The starting design was a 123-residue nanobody modelled against FluC, a fluoride-specific ion channel from Cyanophyceae.

Target sequence: MPASLRSPLAIILGAIPGALARYYATIFLAGLFGNDLPYATFLINFSGCVGMGLVVTLATQPALMSPDLRLLLAVGFLGSYTTFSTYALEVTSLWRMGQLGQGVLYGLGSLGIGTIGVLLGSLIARRLTI

Starting nanobody: EVQLVESGGGLVQPGGSLRLSCAASGFNFKNFSMSWVRQAPGKGLEWVAVIGGSKSYTDYVDSVKGRFTISRDNAKKSLYLQMNSLRAEDTAVYYCARDLYPYYRGLLLFDVRGQGTLVTVSS

Computed backbone of the complex, before any changes:
């Protein structure tokens, strides 16, 4: 396989299941919690942030994660599984519907919880490699 | 299997009324926002109305405000559209849809819709 196609193919192979995982997770979480509030996107983005912390931390050990697998997971899968544009749409939609406080809480809360998610994923990965 | 089945369409004279129904099955109906969308002959889809799962909000396209009323019965897993003061421009196939992202009207971000029911407003 030409070296110029190796990285794009790894990203594509991750992006397809990542996008589908977000789609089906959205339906599942909406069925569980309702979609009057953006619970699905919040949980998807939080879990994706945990996954990113895991992947980045494990990627420091080449024996555990090849360059191709890193691109597949971090760029391909997590890049399509998580979403900033839907999150931003949901914040502005809550404001448009007159739910300013919930929009601010969701907007700032997602930033905070996402950061914690990355730290948690990194911690878990360090525990798994000792 | 997720299914949405519309009924209640027909021929009606201008100024008349119709009530559309949509029977839902295969999902937790009460937790999903639901919409009516329509497609006039030779035109694209137009969002008509939305109702939240808890009935906490409704919204309508401006052309039908005051004439159409969306409602739902979560116990019967049914969605309704009462259409009054019908006009020729309301002629369309009407679809019931389950919204993934109900916060923006007009986005058409539904993942499931029914087969549609034809409403014809004609003298």

With residues numbered sequentially along each chain, not by an antibody scheme, all three binding loops (CDRs) converged on the target's Gly34–Asp36 loop. CDR1 also lay against target Ala30 and Gly31, while CDR3 spread over the helices carrying target Tyr23, Thr26, Leu89 and Ser93.

Every structure and outcome here was computed, and none was measured in an assay. Each mutant was built on the best design so far, called the baseline.

## Phe32Tyr and Ser56Gly

Swapping in Phe32Tyr and Ser56Gly left the nanobody a weaker predicted binder. In CDR1, the new tyrosine rested on target Ala30 and Gly31, as phenylalanine had. In CDR2, glycine gave up a faint contact with target Asp36, which binder Lys55 now engaged. Binder Asn28 also lost its hydrogen bond to target Gly31. This mutant could not separate the two mutations, and neither was kept.

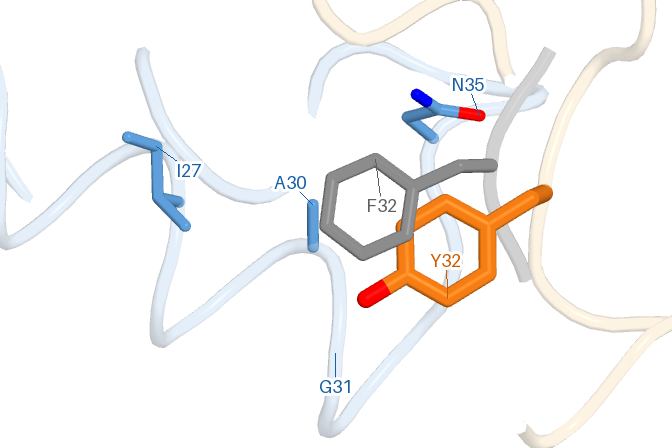
Phe32Tyr, with the old side chain in gray, the new one in orange, and target Ile27, Ala30, Gly31 and Asn35 in blue. These views use one predicted model apiece and draw its polar contacts as dashes; the text counts only contacts that most of the models share.

## Leu107Tyr

After Leu107Tyr, the nanobody was predicted to hold the target more tightly than the baseline did. This CDR3 leucine had only grazed target Leu89, whereas tyrosine settled against it. The longer, polar-tipped side chain probably reached this helix better, outweighing a lost hydrogen bond between binder Ser33 and target Asn35. The mutant became the baseline.

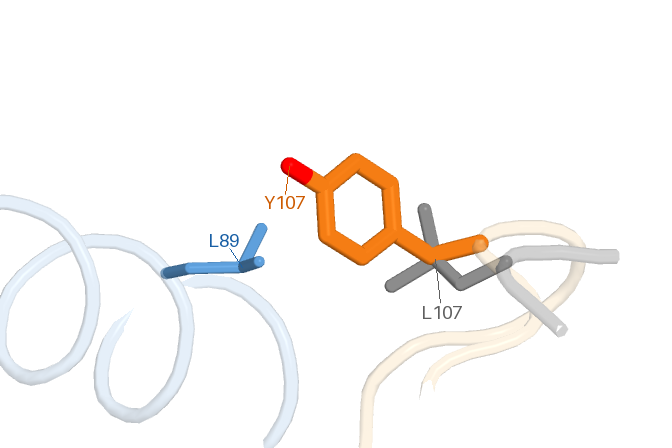
Leu107Tyr beside target Leu89.

## Tyr57His

Once Tyr57His was made, the modelled grip was about as tight as the baseline's. The CDR2 tyrosine had touched target Asp36 and Met97, and the smaller histidine kept only Met97. The extra packing apparently added little, and tyrosine stayed.

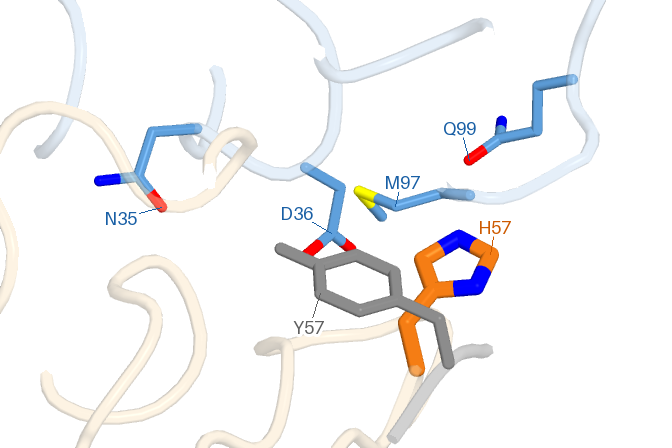
Tyr57His with target Asn35, Asp36, Met97 and Gln99.

## Asn28Thr

Introducing Asn28Thr gave an about equally good binder in the prediction. Asparagine in CDR1 had hydrogen-bonded to the backbone of target Gly31, which the shorter threonine scarcely reached. That bond therefore seemed dispensable, and the baseline was unchanged.

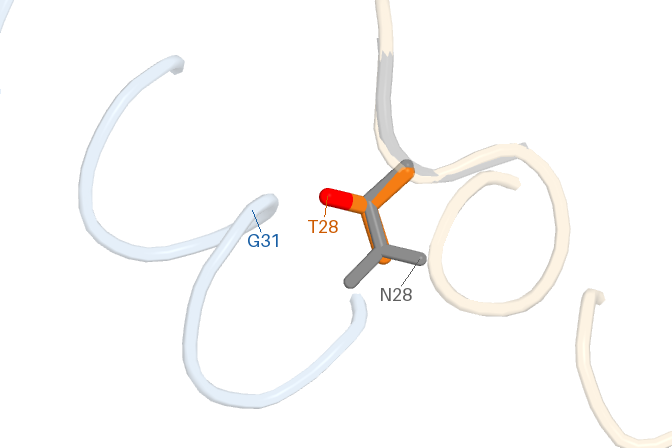
Asn28Thr beside target Gly31.

## Tyr101Phe

After Tyr101Phe, the computed hold was looser than the baseline's. Both rings sat against target Thr26 and Thr86, so the contacts did not explain the loss. This CDR3 hydroxyl may have suited the polar surroundings, which included target Arg22 and Glu90. Tyrosine was retained.

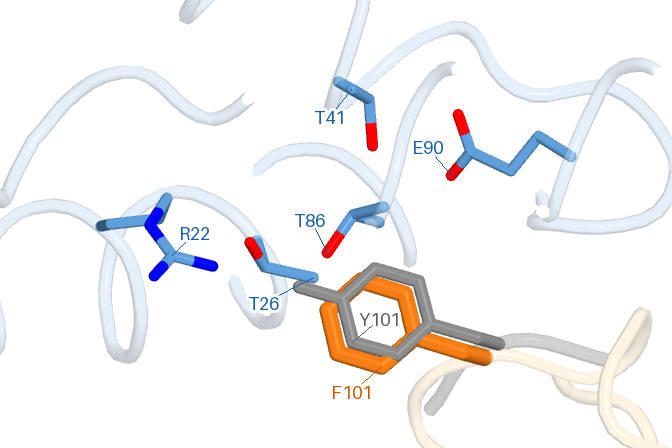
Tyr101Phe among target Arg22, Thr26, Thr41, Thr86 and Glu90.

## Gly53His and Tyr104Trp

With Gly53His and Tyr104Trp in place, the nanobody was expected to grip more loosely than the baseline. In CDR2, histidine kept glycine's backbone hydrogen bond to target Asp36, added a side-chain bond to it and touched target Gly34. In CDR3, tryptophan lay against target Arg96 and Met97, whereas tyrosine had met Leu89.

New contacts did not guarantee a better fit. Extra bulk at either site could have been responsible, and both mutations were dropped.

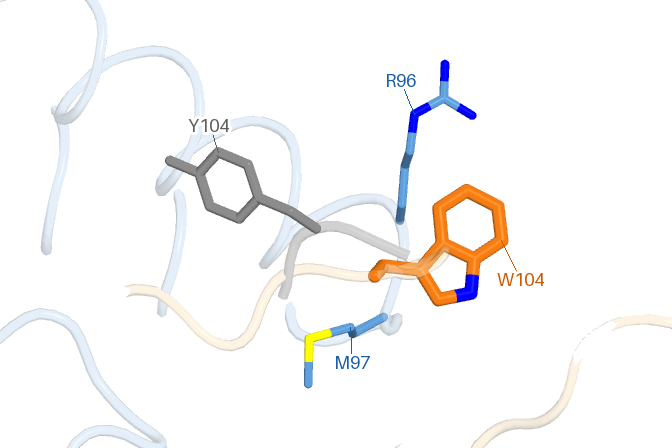
Tyr104Trp near target Arg96 and Met97, with the old binder laid onto the new pose.

## Tyr103Val

Swapping in Tyr103Val left predicted binding about level with the baseline. The CDR3 tyrosine had hydrogen-bonded to the backbone of target Asp36 and Leu37 and leaned on Ser93, Leu94 and Met97. Valine touched only target Leu89.

New hydrogen bonds, from binder Tyr107 to target Arg96 and from binder Asp111 to target Tyr23, may have compensated. The baseline stayed as it was.

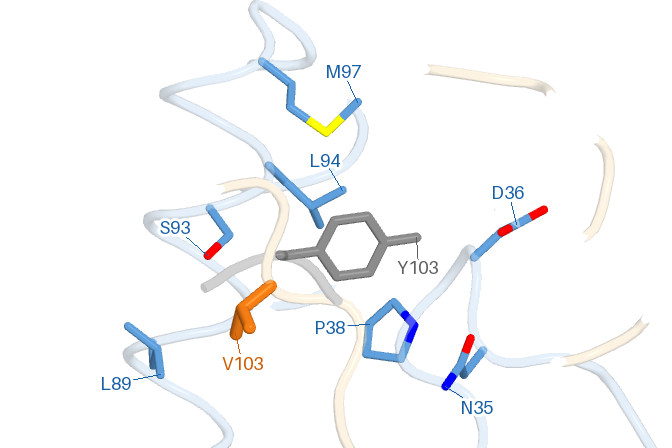
Tyr103Val with target Asp36, Leu89, Ser93, Leu94 and Met97.

## Phe32Tyr alone

After Phe32Tyr alone, the nanobody was predicted to hold on far more loosely than the baseline. The ring still covered target Ala30 and Gly31 and gained a hydrogen bond to the Gly31 backbone. Binder Asn28 lost its own bond there and binder Tyr107 left target Leu89, although binder Ser33 and Leu100 gained bonds to target Asn35.

Losing the Asn28 bond had been harmless before, so a wider shift to accommodate the hydroxyl seemed the likelier cause. Phenylalanine stayed.

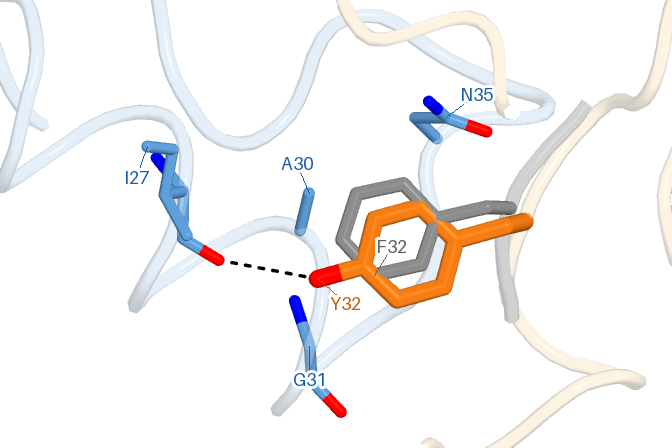
Phe32Tyr with target Ile27, Ala30, Gly31 and Asn35.

## Pro102Gly

Once Pro102Gly was made, the nanobody gripped more tightly than the baseline in the model. Proline in CDR3 had simply rested against target Asn35, whereas glycine formed a backbone-to-backbone hydrogen bond with it. Binder Leu100 also gained a backbone bond to that asparagine, and binder Asp111 bonded to target Tyr23.

Glycine has the flexibility and backbone NH that proline lacks, which plausibly let the loop settle better. This mutant became the baseline.

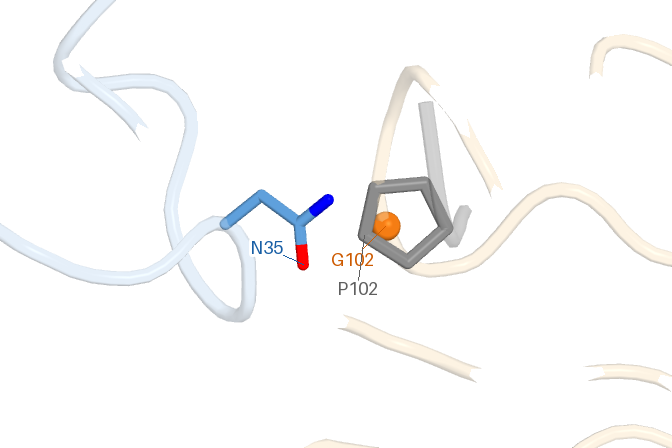
Pro102Gly beside target Asn35.

## Tyr103Val next to Gly102

Putting Tyr103Val into the new baseline gave an about equally good predicted binder. Valine gave up tyrosine's contacts with target Asp36, Leu94 and Met97, but lay against Glu90 and Ser93 and bonded to the latter through its backbone. The large ring again appeared optional, and the mutation was not adopted.

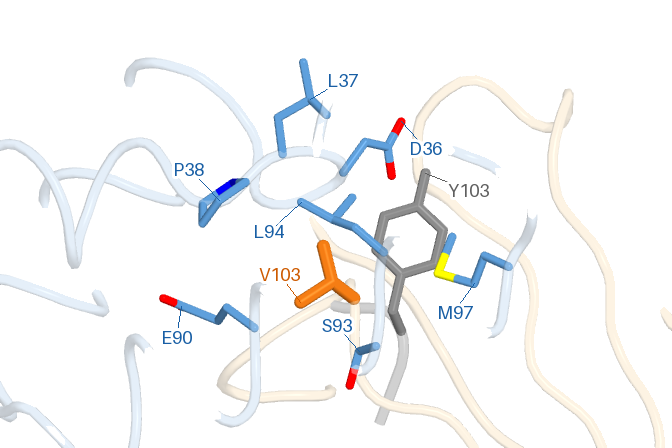
Tyr103Val with target Asp36, Glu90, Ser93, Leu94 and Met97.

## Ser56Gly alone

After Ser56Gly, the modelled hold was about as tight as the baseline's. Serine's glancing contact with target Asp36 vanished, as did the side-chain bond from binder Ser54 to that aspartate. The baseline was unchanged, but the result pointed to Phe32Tyr as the likely liability in the first mutant.

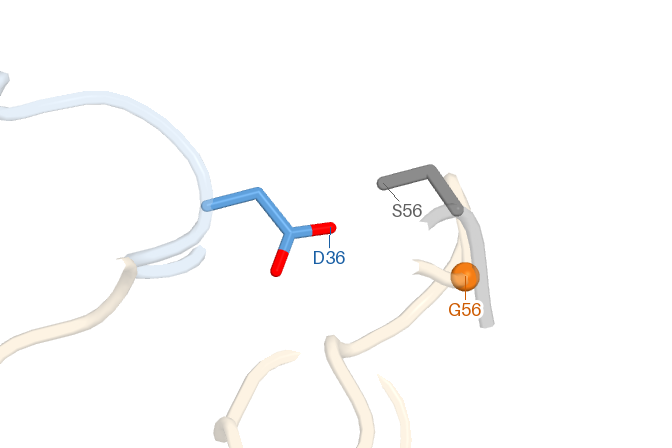
Ser56Gly beside target Asp36.

## Tyr107Phe

Once Tyr107Phe was made, the predicted grip was looser than the baseline's. Phenylalanine still met target Leu89 but could not make the hydrogen bond that tyrosine by now formed with target Arg96. Binder Gly102 also lost its bond to target Asn35, and binder Tyr103 lost some packing. The hydroxyl thus seemed part of tyrosine's advantage, and it was kept.

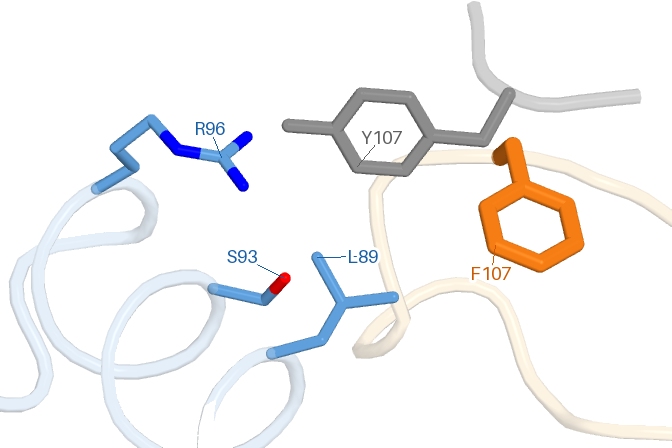
Tyr107Phe with target Leu89, Ser93 and Arg96.

## Leu100Pro

Swapping in Leu100Pro left a far weaker predicted binder. Proline preserved the backbone bond to target Asn35 but lost leucine's packing against target Tyr23 and Thr26. Binder Tyr101, Gly102 and Asp111 each lost a contact too, despite gains elsewhere. Proline probably both removed a hydrophobic anchor and constrained CDR3, and leucine stayed.

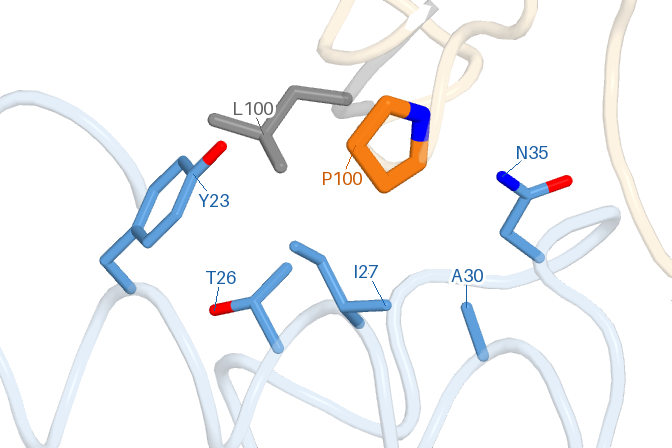
Leu100Pro with target Tyr23, Thr26, Ile27, Ala30 and Asn35.

## Tyr103Val and Leu108Gly

After Tyr103Val and Leu108Gly, the nanobody was computed to hold on more tightly than the baseline. Valine sat on target Leu89 and Ser93, giving up tyrosine's reach to Asp36, Leu94 and Met97. Binder Tyr104 gained contacts with target Ser93 and Arg96, and binder Tyr101 bonded to target Arg22, while binder Gly102 lost its bond to target Asn35.

CDR3 position 108 made no lasting target contact before or after. Yet Tyr103Val alone had been neutral on this baseline, implicating Leu108Gly, by itself or in combination, perhaps through loop shape. Both mutations were carried forward.

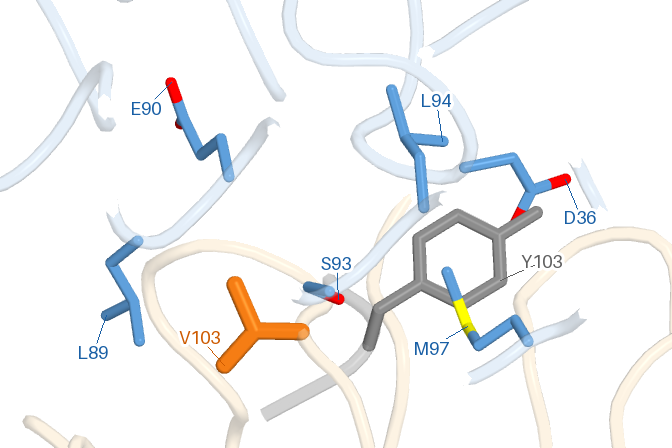
Tyr103Val with target Asp36, Leu89, Glu90, Ser93, Leu94 and Met97.

## Tyr104Asp

With Tyr104Asp made, the expected grip about matched the baseline's. Aspartate kept this CDR3 position's contacts with target Ser93, Arg96 and Met97, adding a hydrogen bond to the serine and a salt bridge to the arginine. The cost of stripping water from a charge may have cancelled those gains. Tyrosine remained.

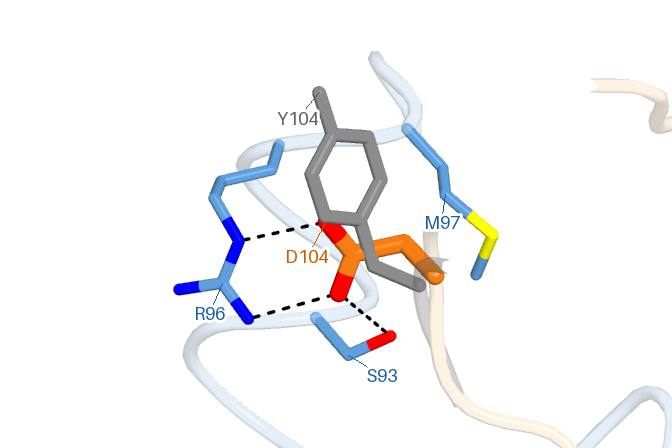
Tyr104Asp with target Ser93, Arg96 and Met97.

## The resulting design

The best design combined Pro102Gly, Tyr103Val, Leu107Tyr and Leu108Gly, all in CDR3. It was predicted to bind far better than the start, with a confidently modelled interface.

Final nanobody: EVQLVESGGGLVQPGGSLRLSCAASGFNFKNFSMSWVRQAPGKGLEWVAVIGGSKSYTDYVDSVKGRFTISRDNAKKSLYLQMNSLRAEDTAVYYCARDLYGVYRGYGLFDVRGQGTLVTVSS

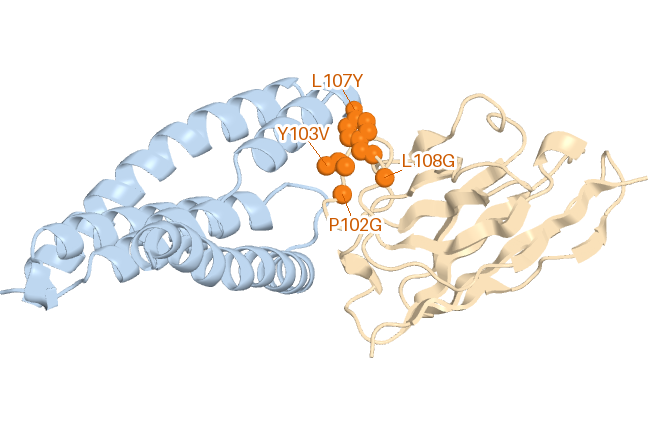
The final complex, with the target in pale blue, the binder in pale orange and the side chains that differ from the start as orange spheres.

## What FluC wanted from a binder

The predictions favored a nanobody that clasped target Asn35 and Asp36, largely through backbone hydrogen bonds from binder positions 31, 33, 53, 54, 99 and 100. Beside that clasp, they favored hydrophobic side chains: binder Phe32 on target Ala30 and Gly31, and binder Leu100 on target Tyr23 and Thr26. Tyrosine beat phenylalanine at binder positions 101 and 107, ultimately bonding to target Arg22 and Arg96 respectively.

Within CDR3, the models also preferred glycine at 102, and glycine at 108 paired with valine at 103. Binder positions 28, 56, 57 and 104 tolerated the single mutations tried. The predictions argued most strongly against tyrosine at 32 and proline at 100, and also against the bulky pairing of His53 with Trp104.